Engineer: The target is a DUF1579 domain-containing protein from Hyphomicrobiales.

Target sequence: MSTMEMPKPQVEHGFLERMVGLWEVTSTSMGHDEKWVEVCRSLNGIWFVAEGSGEMPGGGGPATTILTLGYDPAKGRYVGTWLGTMMNHLWVYEGEVSDDGSTLNLYTTGPDFANPGKTGDYREQIIFTDDDHRTFNSSSKQPDGTWQQFMEAHYARKR

Starting minibinder: GAKEAKKAAKKFFKKAEKEDKKVDKKMLKFHEKTLLKLIENIAKMPKEERKAVMESQLPALMWLLAFHLGDKKIKKELKELRKMIKEKLK

Predicted complex (target, then binder):
Amino acid sequence: MSTMEMPKPQVEHGFLERMVGLWEVTSTSMGHDEKWVEVCRSLNGIWFVAEGSGEMPGGGGPATTILTLGYDPAKGRYVGTWLGTMMNHLWVYEGEVSDDGSTLNLYTTGPDFANPGKTGDYREQIIFTDDDHRTFNSSSKQPDGTWQQFMEAHYARKR
Amino acid sequence: GAKEAKKAAKKFFKKAEKEDKKVDKKMLKFHEKTLLKLIENIAKMPKEERKAVMESQLPALMWLLAFHLGDKKIKKELKELRKMIKEKLK
């Protein structure tokens, strides 16, 4: 029987430490008094779990989201999931950090929002502008192969 | 039907573009195109299959759109648009 050793964080896991904290979330279109907040915590430095909460603007009351992030050395890829109480689809990501270290790119497939029964390609970007500010983008792949952004949120660290 | 639902959506987007001073117009236009296409595609589905889409993809798309609206009146009108779409496509 072999001794079980816990995984130790690599430099790639260390990149994700930038997510840890309490964040206030806004969009550039909104200057409203409703707050959306996200709390991200580290699980032994190898997984990072961000729970978001706020109010659904079109109805439905309070909502919760969970983003999980990690790095899989066997794949050489960042990995993760996203789920939210506003939809049933579990988003499953693989991705990489940009060459300049500013952006985590996460790729996934999921329901094509315009075409029921069809699958679309999506890219999320987490762009770190400094230690206390980041942007989250969502884009869908267009028929010509280009990315069309359809969502953007700004995160400011509170702690 | 679909014609009525699309007409309601077009009216909403025209009003949002005019009255929501903070909205990103390119993003709003993309959301309009996406919603109009979804309405058209739901209307092509067998009626027994529409409920699942109207309880999943439609609310998700509405949430994404609402996140990017700044005007409180426009946000409230989005709730009415969602109800109209569901009613006309049932």

Analyst: None of these binders has been made or tested, so all structures and binding effects are predictions.

Engineer: What does changing binder Leu64 to Ile, in helix 3, do to the interaction?

Analyst: Nothing notable is predicted, so Leu64 stays. Both isomers rest against target Phe113, Phe150 and Met151, and binder Trp63 gains contact with that methionine. This hydrophobic patch seems to accept either branching pattern.

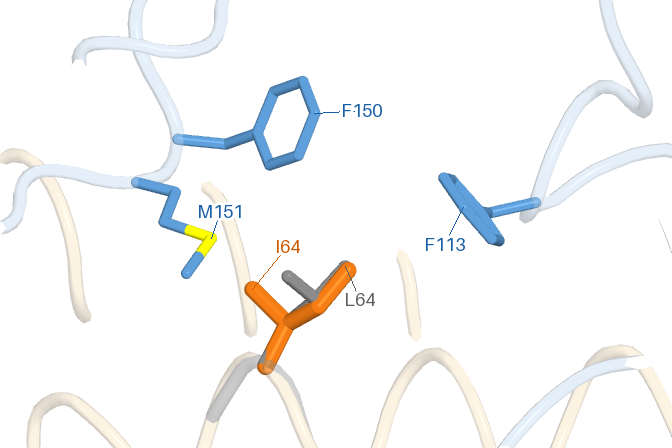
Binder Leu64 (gray) to Ile (orange) is shown with target Phe113, Phe150 and Met151 (blue). In every panel, a dashed line is a polar contact in that particular model; the text goes by what most predictions agree on, which may be fewer bonds.

Engineer: Should I prioritize Met27 to Glu, in helix 2?

Analyst: There is no particular reason to, as predicted binding is unchanged. Glutamate keeps methionine's contact with target Phe150 but trades Met151 for a hydrogen bond to Gln149. Binder Gln-free helix 3 also loses a bond, from His68 to the backbone of target Glu152. Gains and losses may cancel, and Met27 stays.

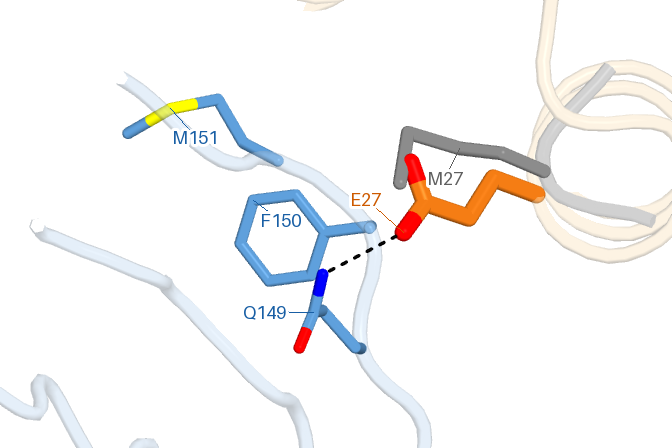
Met27 to Glu is shown with target Gln149, Phe150 and Met151.

Engineer: Does Lys75 to Arg, in helix 4, retain less affinity than the parent, the best design so far?

Analyst: No, its computed affinity is about the same. Lysine only grazes target Pro57, whereas arginine forms a salt bridge with Glu34. Water competes for such charges, which may explain the lack of benefit. Lys75 stays.

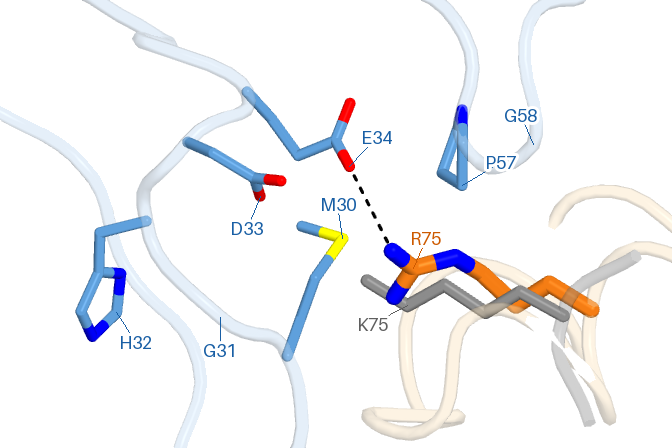
Lys75 to Arg is shown near target Asp33, Glu34 and Pro57.

Engineer: Would Phe30 to Trp, in helix 2, tighten or loosen the grip?

Analyst: Tighten it, by prediction, and this candidate becomes the parent. Tryptophan keeps the contacts with target Gln148 and Phe150, reaches Phe113 and hydrogen-bonds to Ser140. Binder Leu61 also meets target Phe113. The larger ring probably fills the site better, while offering an NH that phenylalanine lacks.

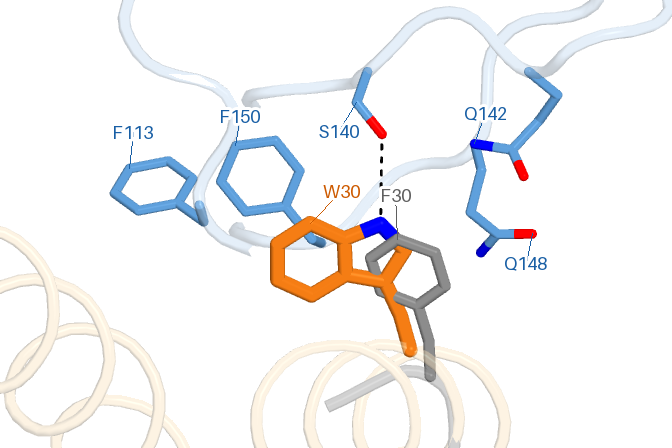
Phe30 to Trp is shown with target Phe113, Ser140, Gln148 and Phe150.

Engineer: Say what His68 to Gln, in helix 3, does to the interaction.

Analyst: It tightens the modelled interaction and is carried forward. Both residues bond through their backbone to target Ser29 and touch Met151. The parent's histidine simply lies against target Glu152, while glutamine hydrogen-bonds to its backbone. The flexible amide may fit this strand better, even though binder Trp30 slips off target Phe113.

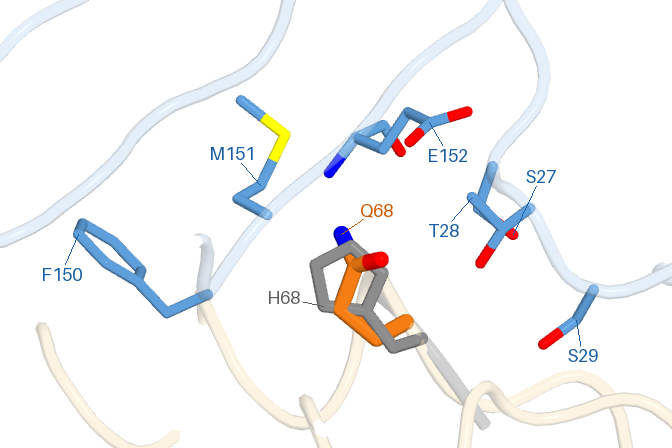
His68 to Gln is shown with target Ser29, Met151 and Glu152.

Engineer: Should I prioritize a candidate combining Met27 to Trp and Leu38 to Thr in helix 2 with Gln57 to Tyr and Gln68 to Leu in helix 3?

Analyst: No, predicted binding falls, so the parent stands. Trp27 spreads along target Gln149 through Glu152, but Thr38 exchanges packing on target Ala114 and Pro116 for a bond to the Phe113 backbone. Tyr57 adds packing while giving up the bond to target Asp112, and Leu68 loses both of glutamine's hydrogen bonds. Binder Thr34 also leaves target Phe113 and Ala114. No single change can be blamed.

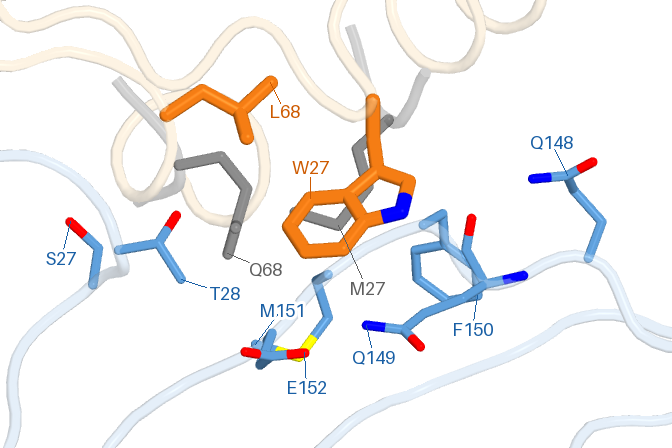
Met27 to Trp and Gln68 to Leu are shown along target Gln148 through Glu152.

Engineer: Does His31 to Phe, in helix 2, retain less affinity than the parent?

Analyst: No, it is expected to retain about the same. Histidine's hydrogen bond to the backbone of target Phe150 gives way to packing against that residue, perhaps an even trade. His31 stays.

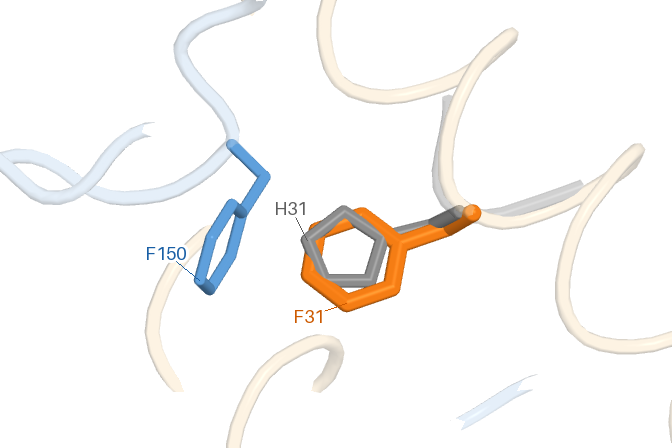
His31 to Phe is shown beside target Phe150.

Engineer: Would Lys79 to Ile, in helix 4, tighten or loosen the grip?

Analyst: Neither, the prediction suggests, so Lys79 stays. Lysine skims target Gly58 and Gly59, and isoleucine settles on Gly58, but glycine offers little surface to bury. Binder Trp63 also loses target Met87.

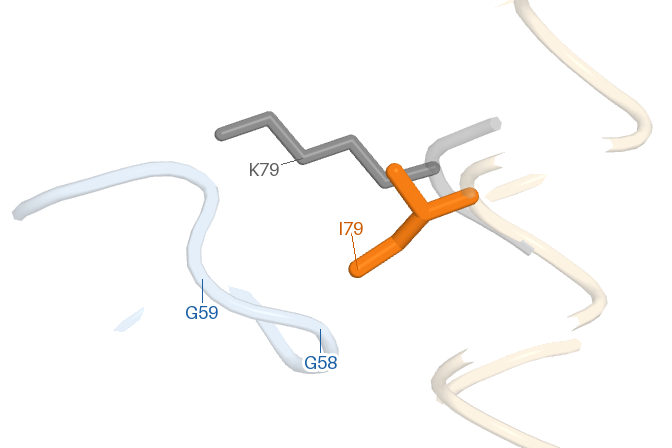
Lys79 to Ile is shown with target Gly58 and Gly59.

Engineer: What does Lys37 to Arg, in helix 2, do to the interaction?

Analyst: The predicted interaction holds, and the parent is unchanged. Either long, positive side chain leans on target Ala114, and arginine finds no additional partner.

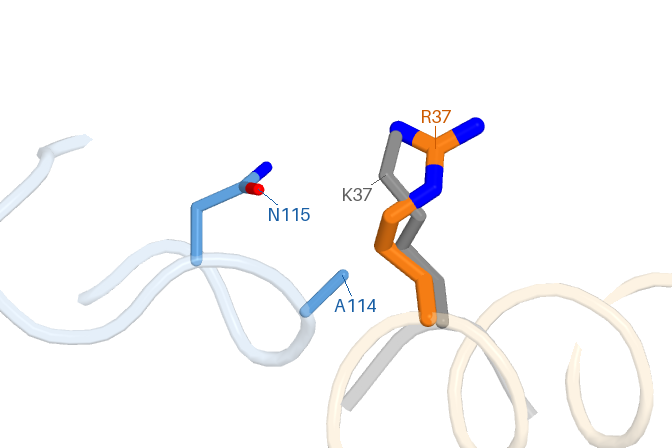
Lys37 to Arg is shown with target Ala114 and Asn115.

Engineer: Should I prioritize Trp30 to Met, Thr34 to Val and Lys37 to Phe in helix 2, together with Trp63 to Phe in helix 3?

Analyst: No, set it aside, because computed binding falls sharply. Met30 and Val34 keep their predecessors' partners, Phe37 adds target Asn115, and Phe63 swaps target Met87 for Trp36. These contacts don't explain so large a drop. Losing the bulk of binder Trp30 is one possibility, but it isn't isolated.

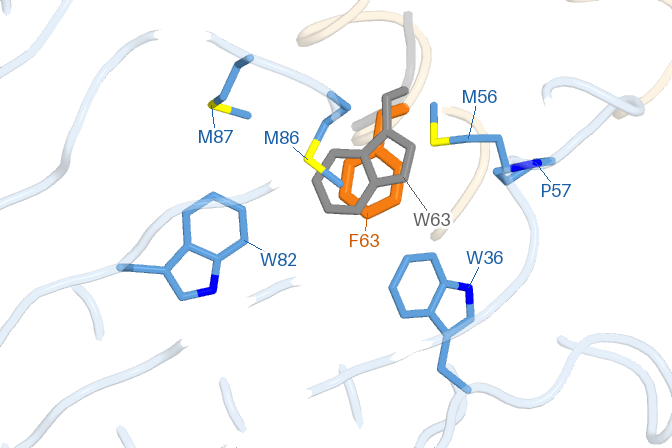
Trp63 to Phe is shown with target Trp36, Met56, Met86 and Met87.

Engineer: Does Gln68 to Leu alone retain less affinity than the parent?

Analyst: No, predicted affinity is similar, and Gln68 stays. Leucine keeps the backbone bond to target Ser29 but loses Met151 and the Glu152 bond, while binder Gln57 picks up target Pro111. So the lost bond appears dispensable, and glutamine's earlier gain may owe something to removing histidine. Leu68 alone is also unlikely to explain the decline of the combination that contained it.

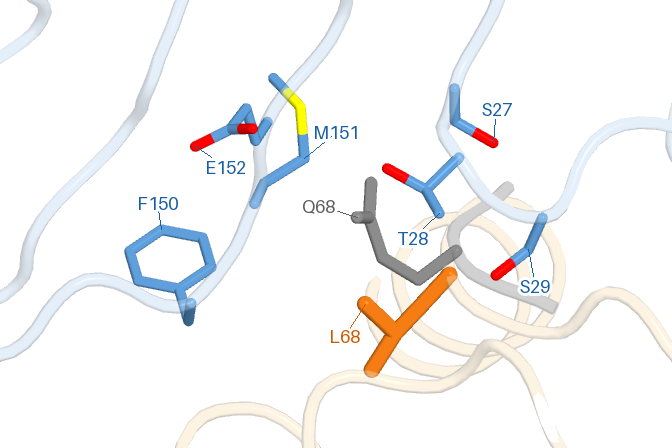
Gln68 to Leu is shown with target Ser29, Met151 and Glu152.

Engineer: Would Lys26 to Asn in helix 2, plus Ala60 to Pro, Trp63 to Phe and Phe67 to Ser in helix 3, tighten or loosen the grip?

Analyst: Tighten it, in the model, and all four enter the parent. Asn26 largely withdraws from target Gln148, Pro60 keeps target Met87, and Phe63 trades that methionine for target Pro57. Ser67 gives up the ring's packing, touches target Met30 and shifts its backbone bond from target Ser27 to Thr28. Binder Trp30 and Gln57 both gain contact with target Phe113. Smaller side chains may let the helices settle better, but the credit belongs to the set.

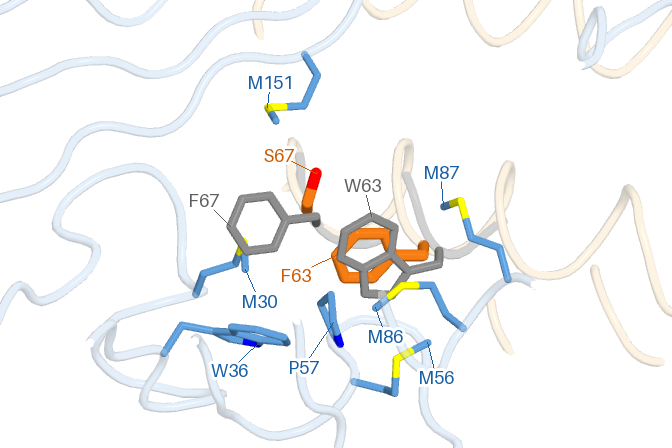
Phe67 to Ser and Trp63 to Phe are shown with target Met30, Met56, Pro57 and Met86.

Engineer: Say what Met27 to Gln does to the interaction.

Analyst: Nothing notable is predicted, so Met27 stays. Glutamine keeps most of the packing and hydrogen-bonds to target Gln149 and the Met151 backbone. Elsewhere the binder loses bonds to target Thr28 and Ser29, possibly offsetting that gain.

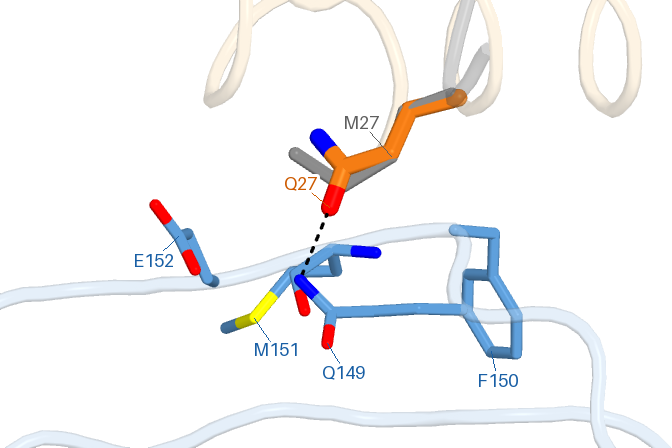
Met27 to Gln is shown along target Gln149 through Glu152.

Engineer: Should I prioritize Thr34 to Glu when choosing which binders to make?

Analyst: No, binding is expected to fall, so keep Thr34. Threonine nestles against target Phe113 and Ala114. Glutamate loses the phenylalanine and brings its negative charge close to target Asp112, so repulsion and poorer packing are the likely causes.

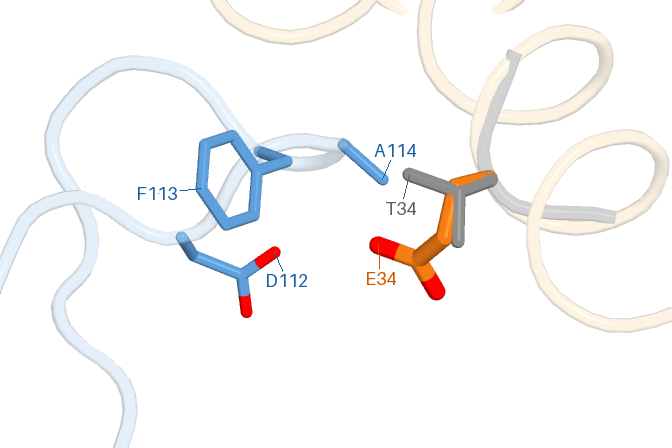
Thr34 to Glu is shown with target Asp112, Phe113 and Ala114.

Engineer: Does a candidate with Trp30 to Leu and Asn41 to Tyr in helix 2, and Pro59 to Val and Phe63 to Tyr in helix 3, retain less affinity?

Analyst: Yes, far less by prediction, and it is dropped. Leu30 loses target Phe113 and the Ser140 bond. Tyr41 rests on target Pro116 in place of bonding to Ala114 and Asn115. Position 59 offers little contact either way, and Tyr63 exchanges target Pro57 and Met86 for Gly60. Removing Trp30 is again suspect, though the other losses could matter as much.

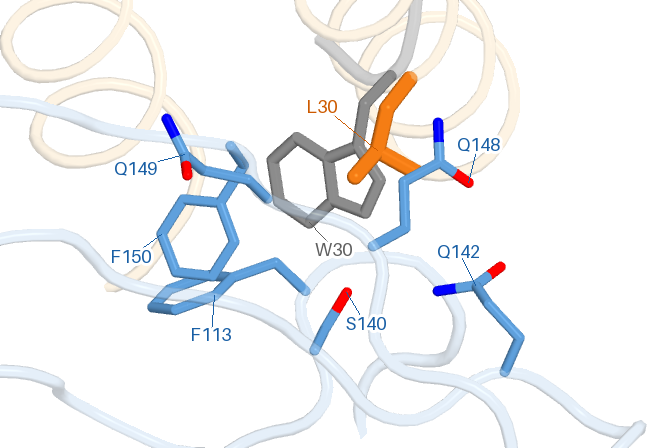
Trp30 to Leu is shown with target Phe113, Ser140, Gln148 and Phe150.

Engineer: Would Asn26 to Ser tighten or loosen the grip?

Analyst: Neither is predicted, so Asn26 stays. Both small polar residues merely brush target Gln148, suggesting a peripheral position. Binder Lys75 loses its salt bridge to target Asp33 without evident cost.

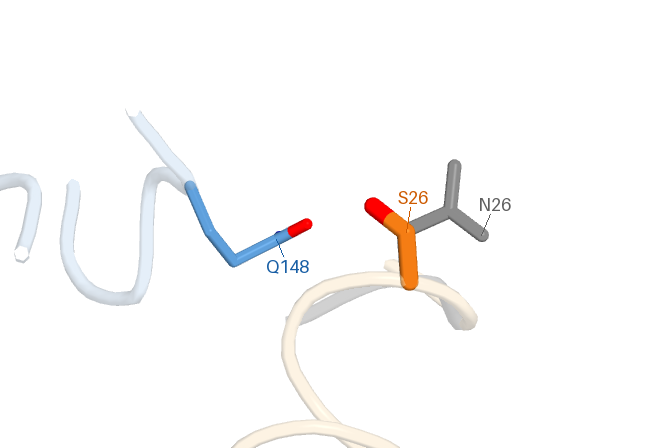
Asn26 to Ser is shown beside target Gln148.

Engineer: What does Leu69 to Lys, in the loop after helix 3, do to the interaction?

Analyst: It loosens the computed interaction, so Leu69 stays. Leucine's backbone bonds to target Ser29, whereas lysine hardly reaches that loop. Binder Ser67 takes up a bond to target Ser29 but loses Thr28 and Met30. Since leucine's contact is through its backbone, its side chain probably helps indirectly, by positioning the binder's loop.

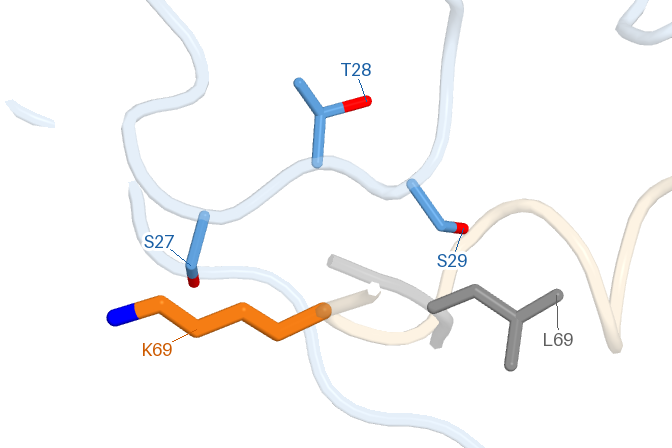
Leu69 to Lys is shown near target Thr28 and Ser29, with the parent laid onto the new pose.

Engineer: Should I prioritize Leu38 to Ile and Asn41 to Arg in helix 2, with Ala66 to Ile and Gln68 to Lys in helix 3?

Analyst: No, predicted binding falls steeply, and the parent stands. In the parent, Leu38 and Asn41 hold the target loop from Ala114 through Pro116, Ala66 touches target Pro57, and Gln68 meets target Met151 and Glu152. The candidate cannot be placed reliably on the target, so its contacts and the cause are unknown.

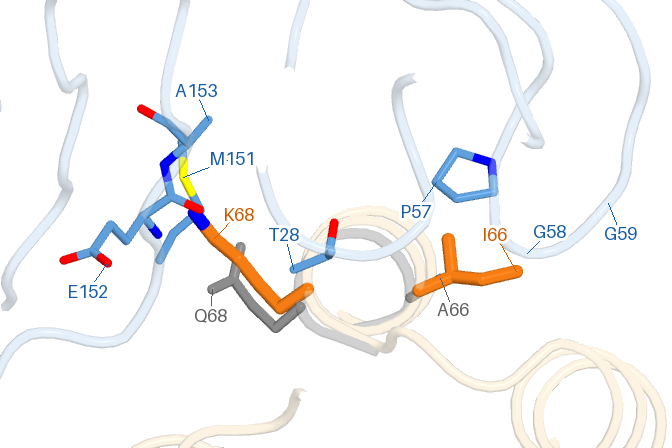
Gln68 to Lys and Ala66 to Ile are shown near target Pro57, Met151 and Glu152, with the candidate laid onto the parent's pose.

Engineer: Which design comes out best overall?

Analyst: The one carrying Lys26 to Asn, Phe30 to Trp, Ala60 to Pro, Trp63 to Phe, Phe67 to Ser and His68 to Gln. It is predicted to bind far better than the start, with a confidently modelled interface.

Final sequence: GAKEAKKAAKKFFKKAEKEDKKVDKNMLKWHEKTLLKLIENIAKMPKEERKAVMESQLPPLMFLLASQLGDKKIKKELKELRKMIKEKLK

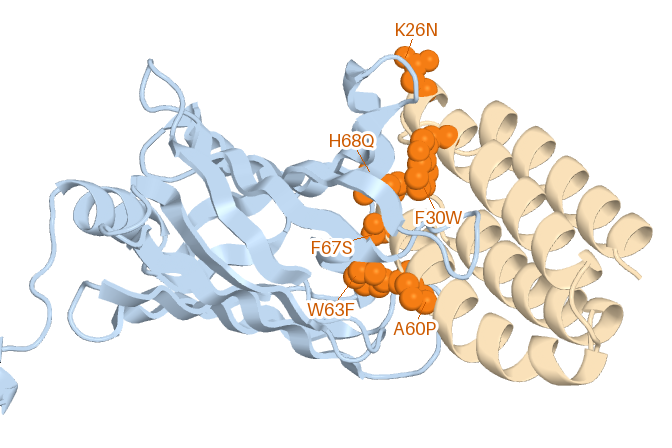
The final complex is shown with the target pale blue, the binder pale orange and the changed side chains as orange spheres.

Engineer: What does this target want from a binder?

Analyst: The predictions favor hydrophobic cover for target Phe113, Phe150 and Met151, with tryptophan at binder position 30, which also bonds to target Ser140, and leucine or isoleucine at 64. Along the target loop from Asp112 through Pro116, they favor keeping the binder's small, neutral Thr34, hydrophobic Leu38 and hydrogen-bonding Asn41 and Gln57, though only position 34 is examined alone.

In helix 3, they favor Pro60, Phe63 and Ser67 as a group, with glutamine at 68, where leucine does about as well. Binder positions 26, 27, 31, 37, 75 and 79 tolerate the single changes tried, but extra contacts there bring no predicted gain. The things to avoid are a negative charge beside target Asp112, lysine in place of binder Leu69 and, on less direct evidence, an aliphatic replacement for Trp30.